Interviewer: What is the target, and where does the binder sit?

Designer: It is a bacterial Na+-translocating membrane potential-generating system MpsC domain-containing protein. The site is mostly helical, with a few loop residues, and the binder is a 68-residue helical miniprotein. All structures and effects on binding here are computed, not measured.

Interviewer: The target sequence is: MAASDITRGQLERNLSQKLQAFYFEKIGRRPEKITCQFFDEKLAMVLERIITPSERLLLESQRPEFAYQLRNQLDIEMKPLLQAILEEILGTGVDTILINSDLRKDVSGIIAVLSNIPSIRDPESIPKVKREKVIASNNE

The starting binder is: MEWLEFSRKLNELAEIMKAAGYPREAARALKKFARMVQEAGDDPELKREIEELLERMIEEARRRARRS

Structure prediction before any mutation:
């Protein structure tokens, strides 16, 4: 599905579904819920119920710092993979990805800064810029 | 070491041992792996030895689970 053929909300839902499959493929587990929202050239993602079995066991142990170490390394390795799938789905470059995970709250937050606002299609929501209005303002 | 694959194997070990009734032993094993990875740093031979040990422990855990 080309980005120009869907609305912003459809793109957000499609992205959430593809990211669920992506996390299952890469980690063997997927978050229970992924929420995606675009604002300007930015994408915010919140992943809920992210903890893995090994992380849970380590958090319950006397050395919970190892759970965070494993998660930090996982997040580092996921960044380039996330960049690739986001660029494929959105049709624009990804300049920056910020990931932070809170294992005790069972949540990850991801901010992606894009090179361009993704192309979307909504026949009624695509604004026509009135070039004549701009020219008239300059004449005034 | 491929962290994504290593993480999946750690999760598999944890699940097998917990299901077989050895949750404290699972936690101890995971702590030892985390320490070994930290101490290995970027040494490729040590990383490979850690991966081989993890595979052997998974196989042993599977055998113990079948006997229960």

The first step is W3S, in the binder's first helix. What happens?

Designer: Predicted affinity is lower. W3 lies against target L70, Q73 and E77, and its backbone hydrogen-bonds to E77. With serine, no reliable binding pose emerges, probably because so small a side chain cannot cover that surface.

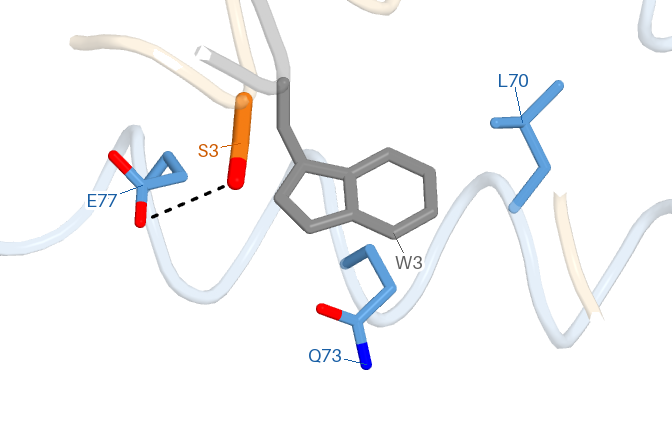
W3S, with the old side chain in gray, the new one in orange, and target L70, Q73 and E77 in blue. In every panel, a dashed line is a polar contact in that particular model; the discussion ignores those that don't recur across predictions.

Interviewer: What about N11E with E15L, further along that helix?

Designer: The pair ranks worse. N11 hydrogen-bonds to target T52 and S54, and both original residues touch target P53. The variant's placement is uncertain, and neither swap can be blamed alone.

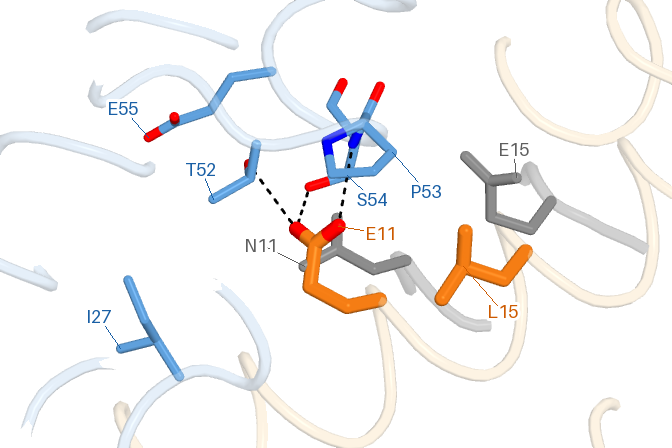
N11E and E15L, with target I27, T52, P53, S54 and E55.

Interviewer: And N11Q, together with E51Y in the third helix?

Designer: Predicted binding is reduced, with no clear pose. Binder E51 has no stable target contact, so I suspect glutamine is too long to reproduce N11's hydrogen bonds, although this step doesn't isolate it.

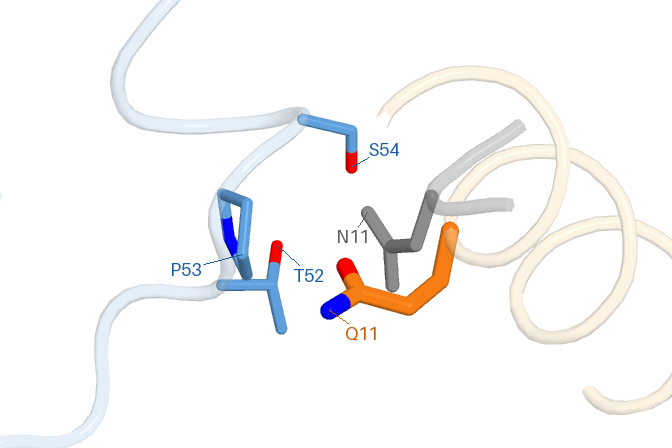
N11Q beside target T52, P53 and S54.

Interviewer: How does R8L fare, in the first helix?

Designer: The modelled interface deteriorates. R8 rests on target I27 and hydrogen-bonds to the backbone of target K26. Leucine's side chain cannot donate that bond, which may be why the binder no longer docks convincingly.

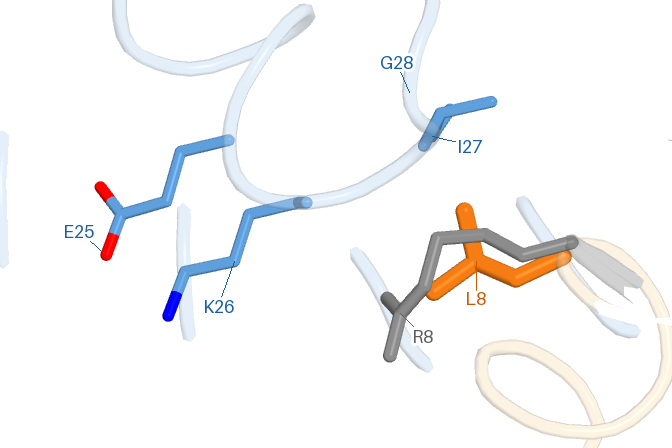
R8L near target E25, K26, I27 and G28.

Interviewer: What does R35W do, in the second helix?

Designer: Predicted binding is essentially unchanged. The swap removes a positive charge near target R63 and sets a ring against target F66. Both sound helpful, so the contacts don't explain the result. R35 stays.

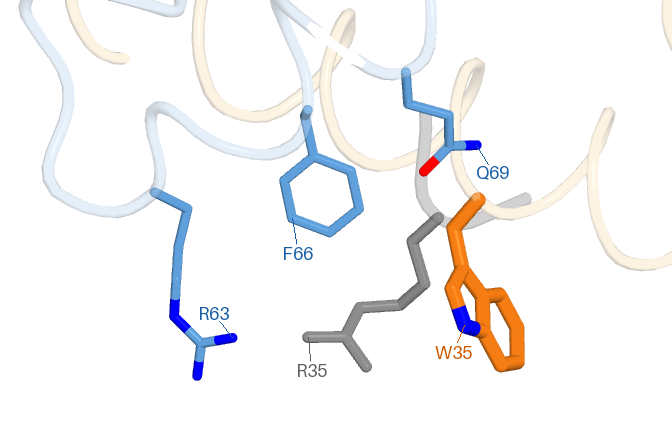
R35W with target R63, F66 and Q69.

Interviewer: Back in the first helix, what about W3R?

Designer: It ranks worse and has no dependable pose. Arginine could in principle pair with target E77, but it lacks tryptophan's broad ring over target L70 and Q73. Taken with serine, this suggests that large nonpolar area matters here.

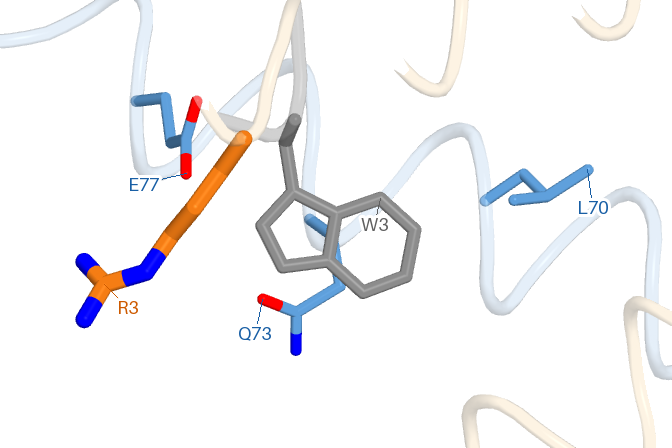
W3R laid onto the earlier design's pose, with target L70, Q73 and E77.

Interviewer: And S7L, one turn along?

Designer: Predicted affinity is higher. Serine makes no consistent contact, whereas leucine reaches target L74, plausibly filling a hydrophobic gap. Binder L10 now also touches target S54, and the backbones of binder L10 and N11 gain hydrogen bonds to it. This becomes the best design so far, and the next step builds on it.

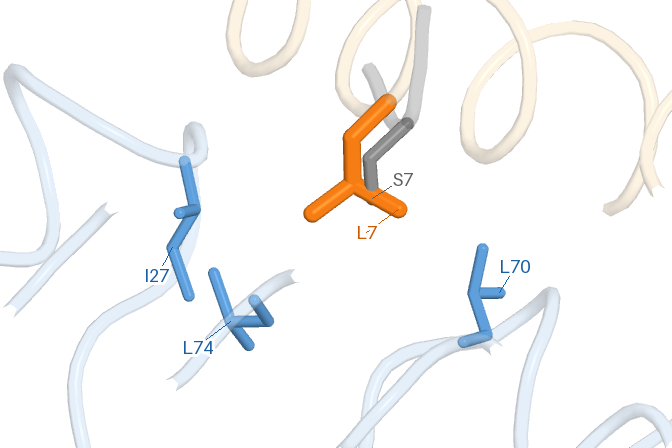
S7L with target I27, L70 and L74.

Interviewer: What if that leucine changes again, with L7R?

Designer: The design ranks far worse and loses its defined pose. Leucine's contact with target L74 is nonpolar, and burying a charge there is probably costly.

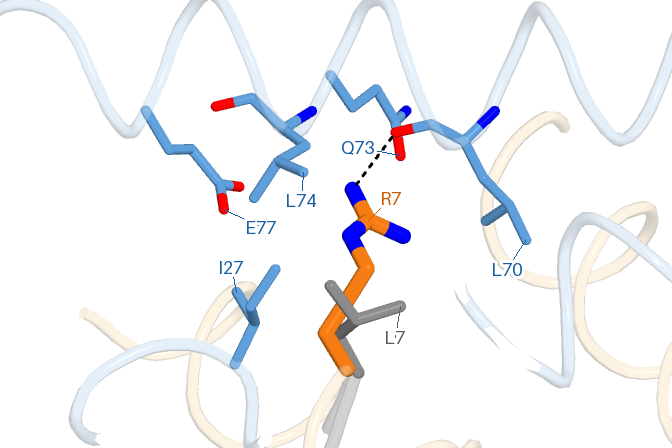
L7R among target I27, L70, Q73, L74 and E77.

Interviewer: How about A14M and E15Y, both in the first helix?

Designer: Together they are predicted to diminish binding sharply. A14 and E15 sit against target P53, and in the best design so far E15 forms a salt bridge with target R29. The variant cannot be placed reliably. Crowding or the lost charge could be responsible.

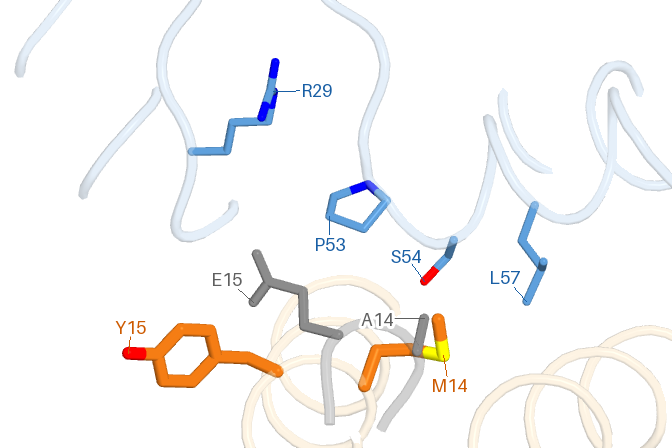
A14M and E15Y, with target R29, P53, S54 and L57.

Interviewer: And L30Q, in the second helix?

Designer: Predicted affinity is much lower. L30 nestles against target S54, L57 and L58. Glutamine puts a polar amide on that largely greasy patch, a likely reason that no clear pose remains.

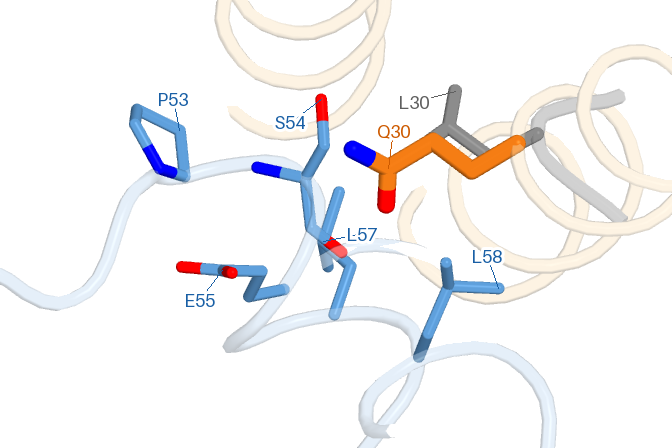
L30Q laid onto the earlier design's pose, with target S54, L57 and L58.

Interviewer: What comes of A65L, in the third helix?

Designer: It ranks about the same. Neither residue makes lasting contact with the target, so the extra bulk presumably has nothing to engage. The swap isn't kept.

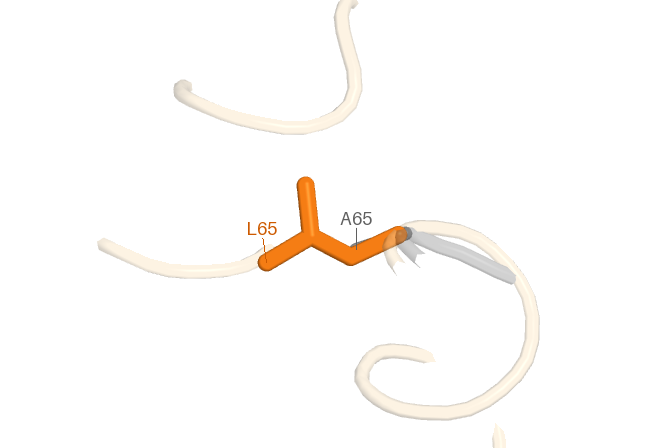
A65L, with no target residue close enough to be drawn.

Interviewer: What about E15D, in the first helix?

Designer: Predicted binding is reduced. Aspartate still touches target P53 but loses the salt bridge to target R29, perhaps because the same charge now has less reach. Binder L10 also stops packing against target S54, as does binder N11 against target T52.

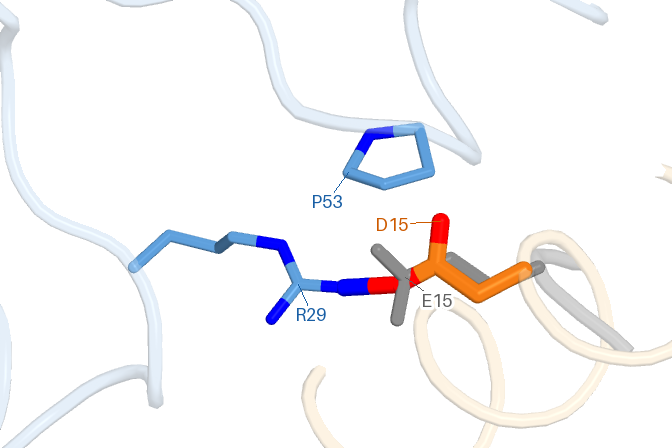
E15D beside target R29 and P53.

Interviewer: And E15Y by itself?

Designer: The modelled interface deteriorates badly, leaving no trustworthy pose. Tyrosine cannot form the salt bridge with target R29 and may crowd target P53. So this swap causes a large drop even without A14M, whose own effect remains unknown.

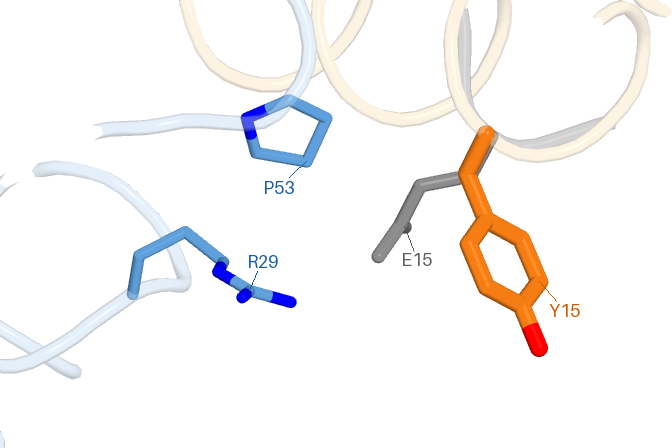
E15Y beside target R29 and P53.

Interviewer: How does N11Y do, a turn earlier?

Designer: It ranks far worse. N11 fits against target T52 and P53 and hydrogen-bonds with both the backbone and side chain of target S54. The variant's pose is unresolved, but a bulky ring probably cannot fit that close polar arrangement.

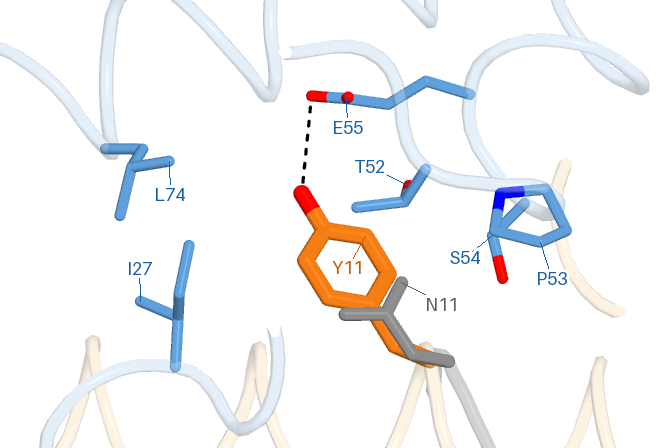
N11Y with target I27, T52, P53, S54, E55 and L74.

Interviewer: And K31I, in the second helix?

Designer: It is predicted to boost binding greatly. Lysine and isoleucine both touch target L58, R63 and F66, and binder N11 loses its packing against target T52, so the contacts alone don't explain the gain. My inference is that a branched hydrocarbon suits the leucine and phenylalanine better, while removing a positive charge beside the arginine. K31I joins S7L in the best design so far.

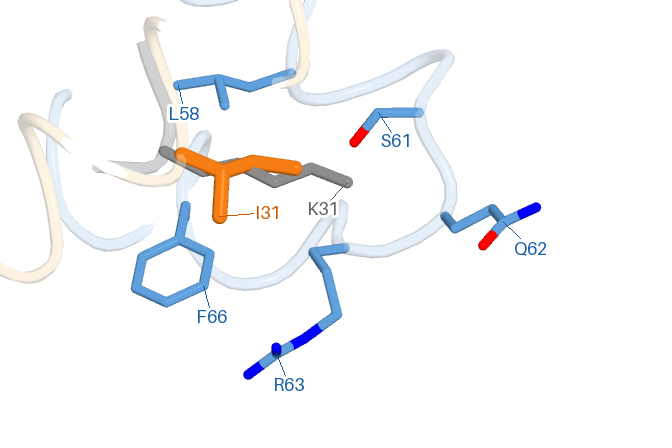
K31I with target L58, S61, Q62, R63 and F66.

Interviewer: What about N11D in the first helix with A34I in the second?

Designer: Predicted binding is improved, and both swaps are kept. Aspartate, close to asparagine in size, preserves the contact with target P53 and the hydrogen bonds with target S54. I34 still touches target F66 and now reaches target L70, though its backbone bond to target Q69 is gone.

Elsewhere, binder K18 gains a salt bridge with target E60, while binder L10, A14 and L30 lose packing against target S54, P53 and L57, respectively. The credit can't be divided between the two swaps.

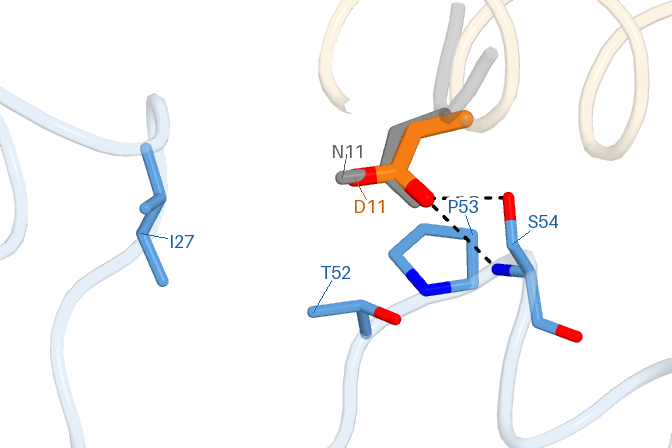
N11D near target I27, T52, P53 and S54.

Interviewer: Which design is best overall?

Designer: The one carrying S7L, N11D, K31I and A34I. It ranks far better than the start, and its interface is confidently predicted. Its sequence is: MEWLEFLRKLDELAEIMKAAGYPREAARALIKFIRMVQEAGDDPELKREIEELLERMIEEARRRARRS

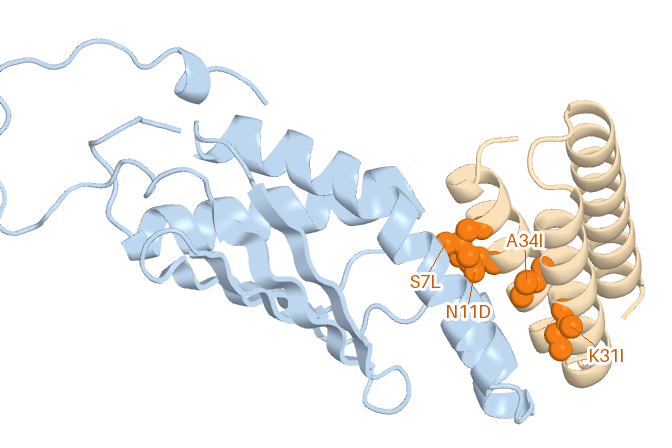
The whole final complex, with the target in pale blue, the binder in pale orange, and side chains that differ from the start as orange spheres.

Interviewer: So what does this target want from a binder?

Designer: The predictions favor hydrophobic side chains on two neighboring patches. From the first helix, W3, L4 and L7 cover the surface around target L70, L74, E77 and M78. From the second, L30, I31 and I34 cover target L58, F66 and L70.

They also favor polar residues of the right reach. That means arginine at binder position 8 for the backbone of target K26, and a short asparagine or aspartate at 11 for target S54. Glutamate is preferred at 15, beside target P53, although its salt bridge to target R29 is absent from the final model.

They argue against serine or arginine at binder position 3, charged or polar replacements for the leucines at 7 and 30, longer side chains at 11, and aspartate or tyrosine at 15. Adding hydrophobic bulk at 35 or 65 brings no predicted gain.